# Reading a nanobody interface on GTP cyclohydrolase

The target, a GTP cyclohydrolase from Undibacterium or possibly one domain of it: MHYFLILVNYIRPLSEVDSHLQAHRDFLKTHYDAGHFLMSGARHPRDGGVILAQAPDVDTVAQWMKHDPFSVASVAEYQIIQWQASMSAAGWPLPEQAV

The starting nanobody: QVQLVESGGSLVQPGGSLRLSCAASGRTSSIQIMGWFRQAPGKEREFVAAIYSHGDRTNYADSAKGRFTLSRDNTKNTVYLQMNSLKPDDTAVYYCAASHIYSIRIRAEYLQYWGQGTQVTVSS

Predicted starting complex, target first:
Amino acid sequence: MHYFLILVNYIRPLSEVDSHLQAHRDFLKTHYDAGHFLMSGARHPRDGGVILAQAPDVDTVAQWMKHDPFSVASVAEYQIIQWQASMSAAGWPLPEQAV
Amino acid sequence: QVQLVESGGSLVQPGGSLRLSCAASGRTSSIQIMGWFRQAPGKEREFVAAIYSHGDRTNYADSAKGRFTLSRDNTKNTVYLQMNSLKPDDTAVYYCAASHIYSIRIRAEYLQYWGQGTQVTVSS
């Protein structure tokens, strides 16, 4: 299991993106319930979002994102960065990860 | 830093074949995407083909499918573009490009590193 940062990049006007927002939130809920997604939110300025995820590999994450309603509607594209949480604040609620 | 050096560009006749090479050096073990773009005079760079390091998965532009094959050597530091059934429309400068960042759709703005280009000319 590895940590991933998913950069959601909007490629259409916000009005068009927002017309898919509820379906996107339902997609996110499925992955939160499965323990795949850990945290997410909009960027500032609002040109996309960020999702913190855990998965076995990057191709697994990419396959999940192909089913995002934003992807299906062609209103967003994605970049994926694998990373490892080697440091954190005391008491920060992070999933355990072997070093 | 990653440095990319292309080779193999040449003049060929229509219907001919050509093999381009791109050698990567520097911080190569973390490359996620490596591949080829091309730019004809007066046109924007367009995607040709790329390979993802994980799983050696390849992706081709429609104009390349069935005629071009992208492969990688055992070191994963060199990619080859085998171009068959070449047409005058394939005339362009071919650029190798790479990135440490995985992107699901491959666009020029998502690639961090670029070679200097190699000229391919298809003419009788």
């Amino acid at each position: 299991m590895h940590y991933f940062l998913i950069l959601v990049n909007y490629i259409r006007p916000l009005s068009e993106v927002d017309s898919h927002l509820q379906a996107h939130r339902d997609f996110l809920k499925t992955h939160y319930d499965a323990g795949h997604f850990l945290m997410s939110g909009a960027r500032h300025p609002r040109d996309g979002g960020v999702i913190l995820a855990q998965a076995p590999d990057v191709d697994t994450v990419a396959q999940w994102m192909k089913h995002d309603p934003f992807s299906v509607a062609s209103v967003a594209e994605y970049q994926i960065i694998q990373w490892q949480a080697s440091m954190s604040a005391a008491g920060w609620p992070l999933p355990e990860q072997a070093v | 830093q990653v440095q990319l050096v292309e080779s193999g560009g040449s003049l060929v006749q229509p219907g001919g074949s050509l093999r381009l090479s791109c050698a990567a050096s520097g911080r190569t073990s973390s490359i996620q995407i490596m591949g080829w773009f091309r730019q004809a005079p007066g046109k924007e760079r367009e995607f040709v083909a790329a390979i993802y390091s994980h799983g050696d998965r390849t992706n081709y532009a429609d104009s390349a499918k069935g005629r071009f094959t992208l492969s990688r050597d055992n070191t994963k530091n060199t990619v080859y573009l085998q171009m068959n059934s070449l047409k005058p429309d394939d005339t362009a400068v071919y650029y190798c490009a790479a990135s440490h960042i995985y992107s699901i759709r491959i666009r020029a703005e998502y690639l961090q590193y670029w070679g200097q280009g190699t000229q391919v000319t298809v003419s009788s």

Residues are numbered sequentially along each chain, not by an antibody scheme. Every structure and binding outcome here is a computer prediction rather than a measurement.

The target site combines a helical stretch, including V58, D59 and A62, with a strand running through E77, Y78, Q79 and I80. The nanobody's CDR3 loop lies along that strand, with Y102 and I104 making backbone hydrogen bonds to it and R105, R107 and Y110 gathering around target E77. From CDR2, H54 and R57 meet target D59.

All mutations are in the nanobody. Each mutant is made from, and compared with, the best design so far.

## CDR3 along the target strand

Q: What happens when S103Y and Y110K are made together?

A: The mutant ranks far worse. Originally S103 only brushes target Y78 and Q79, while Y110 hydrogen-bonds to E77 and rests against Q79. The mutant has no reliable placement on the target. Extra bulk at 103 or the missing ring at 110 could be responsible.

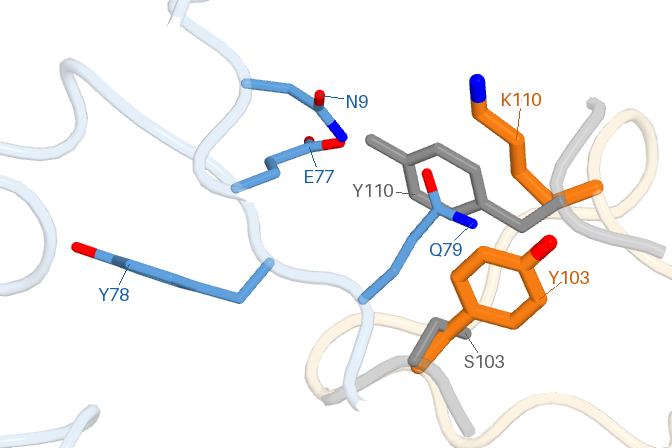
Y110K and S103Y near target N9, E77, Y78 and Q79, with old side chains gray, new ones orange and target residues blue. In every panel, a dashed line is a polar contact in that particular model; the text goes by what most predictions agree on, which may be fewer bonds.

Q: How does Y102R with R105P fare?

A: This pair is predicted to diminish binding greatly. Y102 normally lies against target V58, A62 and I80 and hydrogen-bonds to D59, and R105 forms a salt bridge with E77. No dependable complex emerges. The pair removes an aromatic ring and a salt bridge at once, and proline also restricts the backbone.

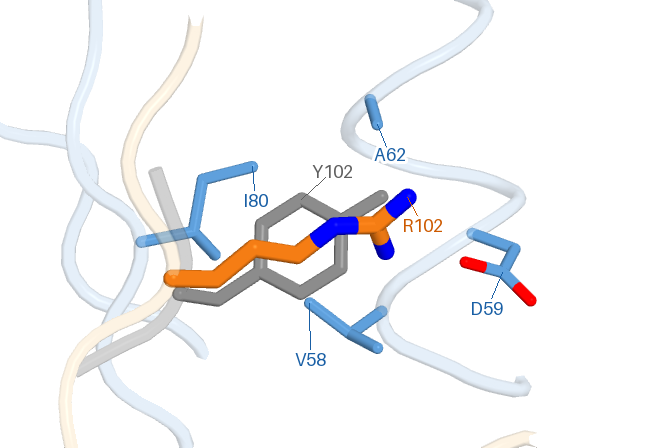
Y102R, laid onto the earlier design's pose, beside target V58, D59, A62 and I80.

Q: And Y102R alone?

A: It also ranks far lower, again without a trustworthy pose, so the proline is not needed for such a drop. Arginine could in principle pair with target D59, but it probably covers the nonpolar V58, A62 and I80 less well than tyrosine.

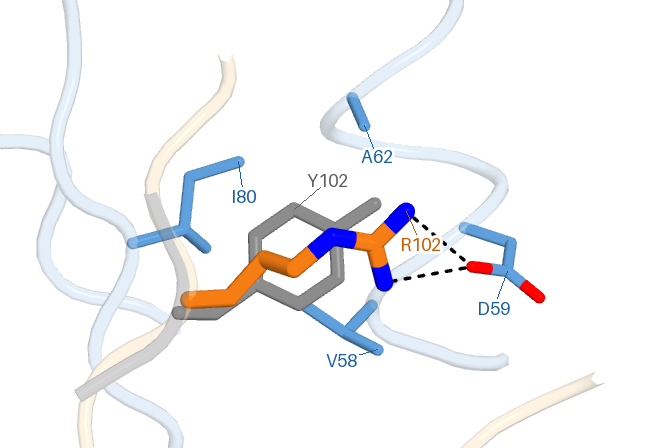
Y102R beside target V58, D59, A62 and I80.

Q: What does S103G do?

A: It ranks far worse. Serine merely grazes target Y78 and Q79, yet the glycine mutant cannot be placed with confidence. Glycine may loosen the backbone between nanobody Y102 and I104, both of which pair with the target strand.

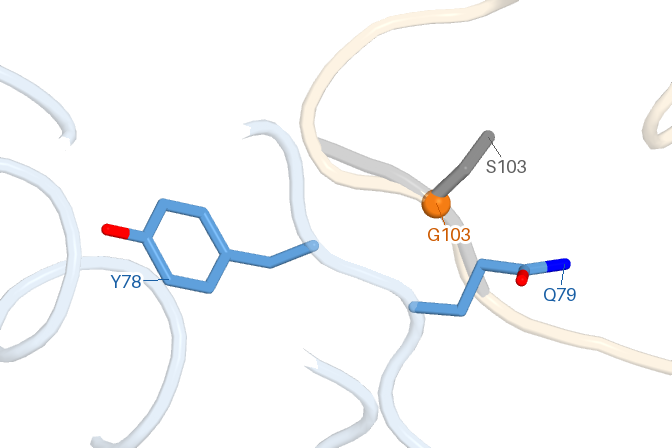
S103G next to target Y78 and Q79.

Q: What about I104L with R105F?

A: A large loss of binding is predicted. I104 sits against target A62, Y78 and I80. Leucine keeps the backbone bond to Y78 but trades I80 for M65 and K66. F105 still touches target E77 but cannot form a salt bridge, and nanobody Y102 loses its hydrogen bond to D59. The lost polar contacts plausibly matter, though the mutations' effects are not separated.

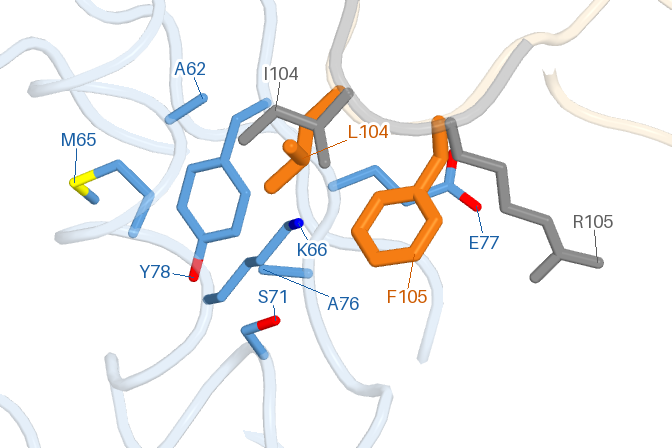
I104L and R105F among target A62, M65, K66, E77 and Y78.

Q: Where does Q32E with Y102W rank?

A: Far lower. Q32, in CDR1, has no lasting target contact, whereas Y102 fits against target V58, A62 and I80. The mutant's position is uncertain. Tryptophan is larger and lacks the hydroxyl that can bond to D59, but the added negative charge at 32 may also contribute.

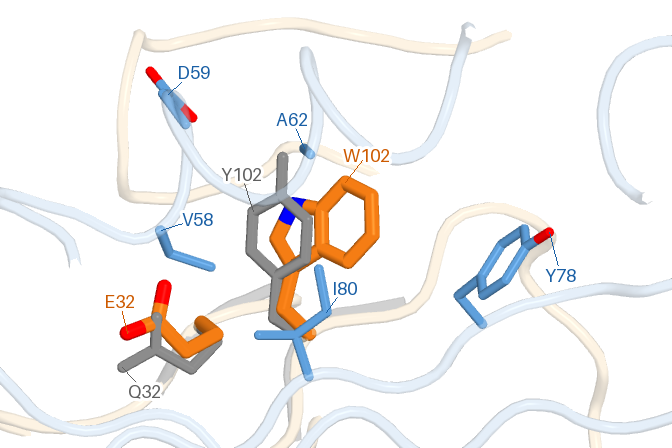
Y102W and Q32E, with target V58, D59, A62, Y78 and I80.

## CDR1, CDR2 and the sides of CDR3

Q: Does S30G change anything?

A: It ranks about the same. Neither serine nor glycine at this CDR1 position makes steady contact with the target. The starting nanobody remains the best design so far.

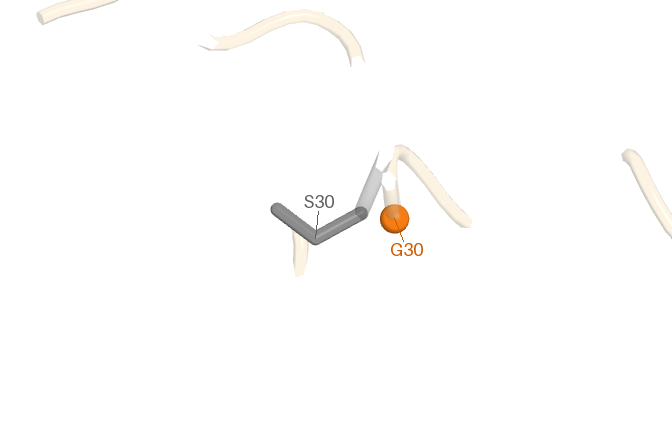
S30G, with no target residue close enough to be drawn.

Q: How does I104L do alongside E109G?

A: The mutant ranks worse. Leucine keeps isoleucine's contacts with target A62, Y78 and I80, and position 109 stays off the target before and after. Nanobody H54 loses touch with target D57, but the contacts do not clearly explain the decline.

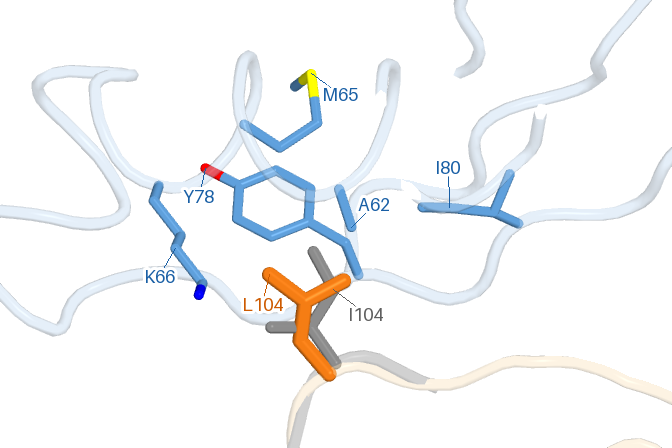
I104L among target A62, M65, K66, Y78 and I80.

Q: What comes of pairing S30G with H54S?

A: The pair is predicted to boost binding, and both mutations are carried forward. H54 leans on target D57, V58 and D59, while serine keeps only the hydrogen bond to D59. Elsewhere, nanobody Y110 now also presses against target E77, and R105 loses its salt bridge there.

Because S30G alone makes little difference and G30 still has no steady contact, H54S is the likelier cause. A small hydroxyl side chain may reach D59 with less crowding.

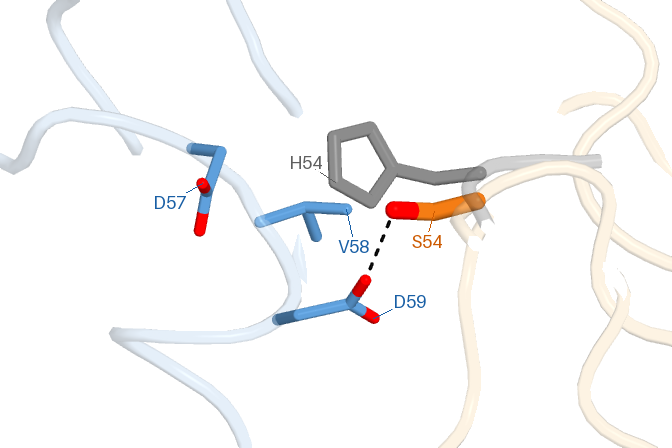
H54S beside target D57, V58 and D59.

## The contacts around target E77 and D59

Q: What is the effect of R107Q with Y110H?

A: The mutant ranks far lower. R107 provides a salt bridge to target E77, and Y110 hydrogen-bonds to that same residue while lying against it and Q79. No convincing pose remains. Glutamine lacks the charge and histidine has a shorter reach, so either could weaken the hold on E77.

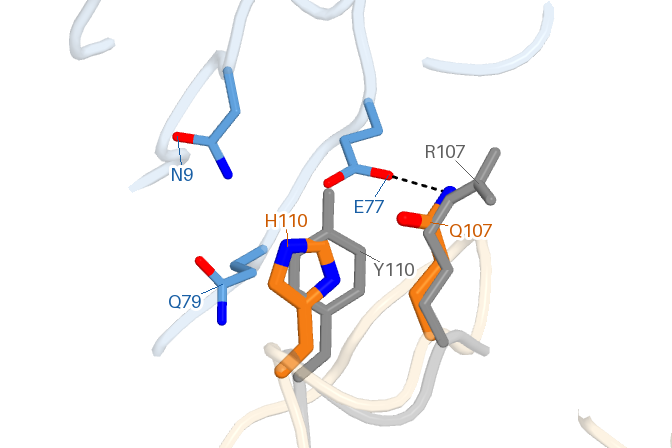
Y110H and R107Q near target N9, E77 and Q79.

Q: How does Y110F compare?

A: It ranks far worse. Phenylalanine keeps the ring against target E77 and Q79, but the hydrogen bond to E77 goes with the hydroxyl. Nanobody R105 regains its salt bridge without making up the difference. This suggests that the hydroxyl is important.

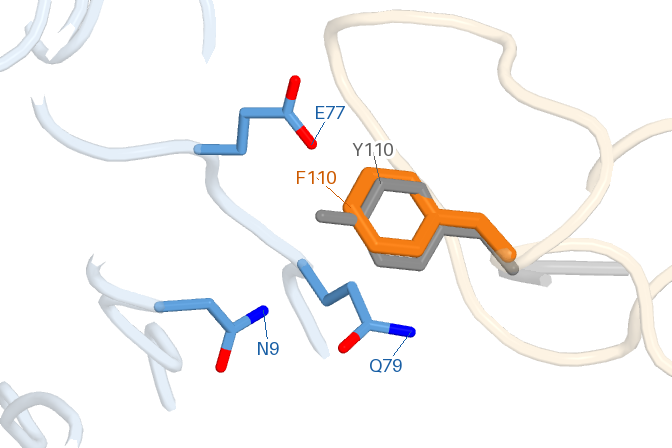
Y110F near target N9, E77 and Q79.

Q: What happens with Y102K?

A: Predicted binding diminishes sharply. Tyrosine's fit against target V58, A62 and I80 gives way to an uncertain placement. Like arginine, lysine offers a charge for D59 but no broad ring for the nonpolar surface.

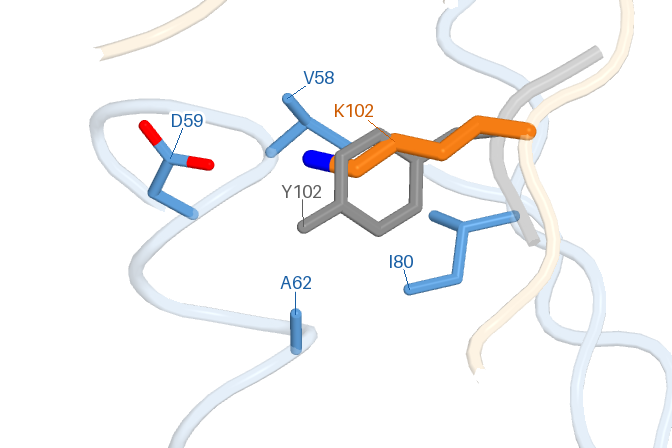
Y102K, laid onto the earlier design's pose, beside target V58, D59, A62 and I80.

Q: What about G55S in CDR2?

A: It ranks higher and joins the best design so far. Glycine has no steady target contact, and serine just reaches target D59. So light a touch hardly explains the gain, although serine may also steady the loop.

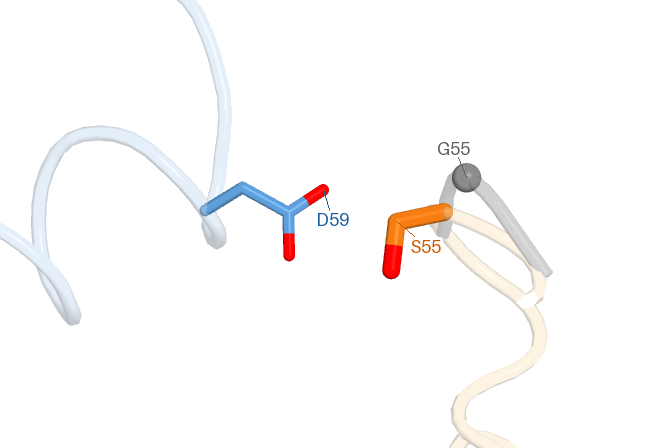
G55S near target D59.

Q: What does the charge reversal E109R do?

A: It is predicted to boost binding and is kept. Glutamate makes no steady target contact, whereas arginine forms a salt bridge with target E77. The likely benefit is that an acidic residue now faces a complementary charge where a potentially repulsive one stood.

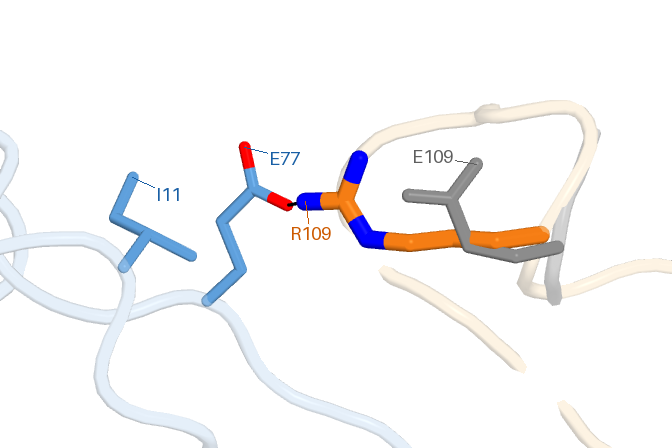
E109R with target I11 and E77.

Q: With R109 in place, how does Y110N fare?

A: It ranks far lower. Asparagine only skims target E77 and Q79, losing tyrosine's hydrogen bond and close fit, although nanobody R107 gains contact with E77. Polarity alone seems insufficient here without tyrosine's reach.

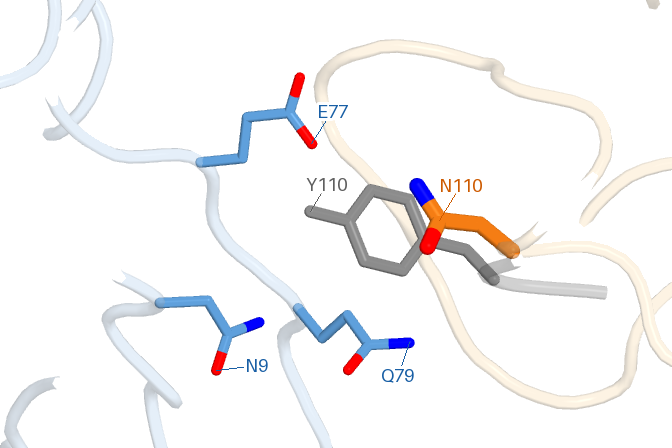
Y110N near target N9, E77 and Q79.

Q: And S103G in this background?

A: Once more it ranks far worse. This time there is a pose, in which glycine grazes target Y78 and Q79 as serine does, and nanobody R107 gains contact with E77. These contacts do not account for the drop, which leaves loop flexibility as a possible reason.

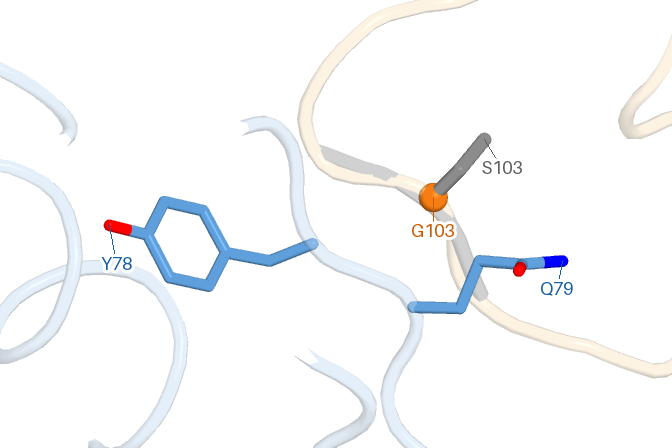
S103G next to target Y78 and Q79.

Q: What does S55N bring?

A: The ranking is essentially unchanged, and serine stays. Asparagine turns a faint touch on target D59 into close contact and a hydrogen bond, but nanobody Y102 loses its own bond to D59. The gain and loss may cancel.

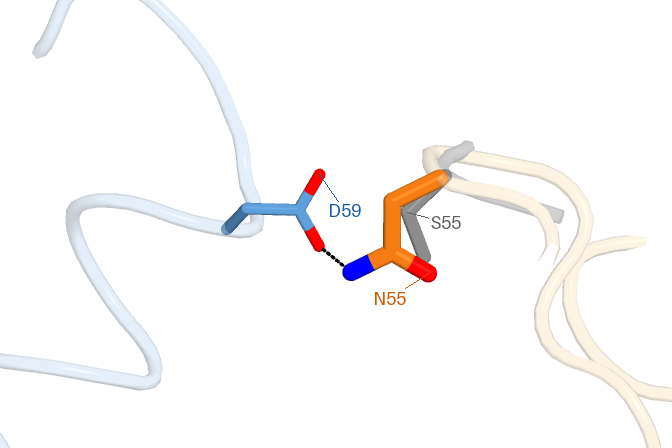
S55N near target D59.

Q: How does Y102R combine with Y110H?

A: The combination ranks far lower and yields no reliable pose. It replaces both the tyrosine on target V58, A62 and I80 and the one on E77 and Q79. Y102R alone causes a large drop in the starting design, so this says little about histidine at 110.

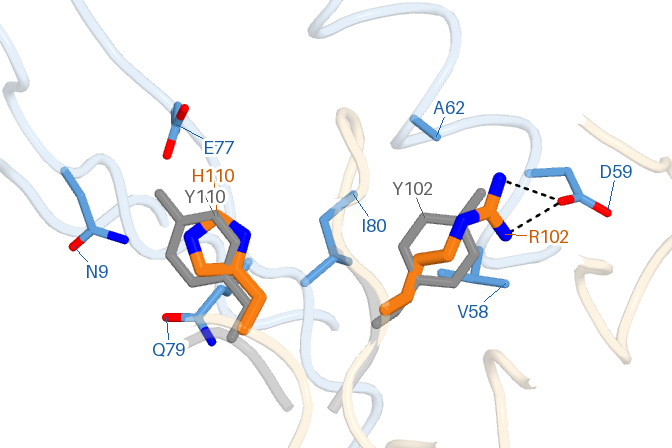
Y102R and Y110H with target V58, D59, A62, E77, Q79 and I80.

Q: What does Y102K do now that S55 and R109 are present?

A: It is again predicted to diminish binding greatly. Lysine forms a salt bridge with target D59, touches V58 and A62, and keeps the backbone bond to I80, but loses tyrosine's packing against I80. Nanobody R107 gains contact with target E77, and Y110 gains a hydrogen bond to target N9. These additions apparently cannot replace the ring's fit.

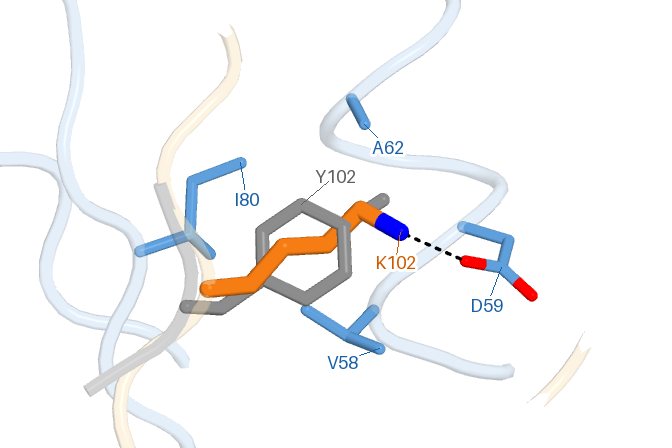
Y102K beside target V58, D59, A62 and I80.

## The whole interface

The best design overall carries S30G, H54S, G55S and E109R. It ranks far better than the start, and its interface is predicted with confidence.

Its sequence: QVQLVESGGSLVQPGGSLRLSCAASGRTSGIQIMGWFRQAPGKEREFVAAIYSSSDRTNYADSAKGRFTLSRDNTKNTVYLQMNSLKPDDTAVYYCAASHIYSIRIRARYLQYWGQGTQVTVSS

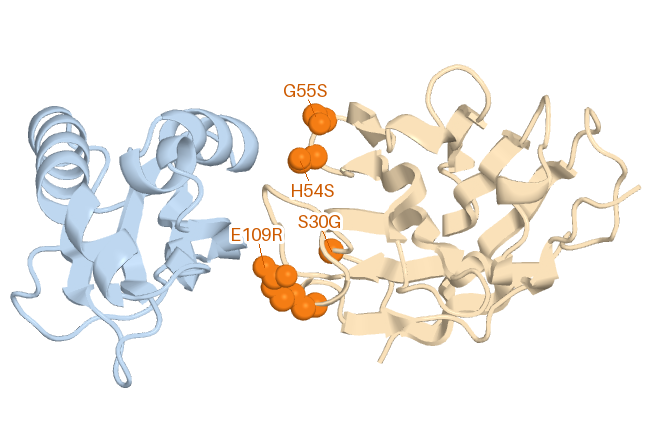
The final complex, with the target pale blue, the nanobody pale orange and side chains that differ from the start as orange spheres.

The predictions favor a CDR3 whose backbone pairs with target I80 and Y78 through nanobody positions 102 and 104. Tyrosine at 102 covers V58, A62 and I80 while bonding to D59. Isoleucine at 104 lies against A62, M65, K66, Y78 and I80, and I101 rests on Q79. Between the two paired positions, serine is preferred to glycine despite its faint contact.

Around target E77, the predictions favor positive charge and a well-placed hydroxyl. Nanobody R107 and R109 form salt bridges, R105 lies alongside, and Y110 supplies both a ring and a hydrogen bond. Near target D59, small polar side chains at 54 and 55 do well, with asparagine comparable to serine at 55. Nanobody R57 ends up near the like-charged target K66, a possible drawback that no mutant tests.

By these predictions, the changes to avoid are arginine or lysine at 102, glycine at 103, and phenylalanine or asparagine at 110. Leucine at 104 appears only in pairs that rank lower, so its own effect is uncertain.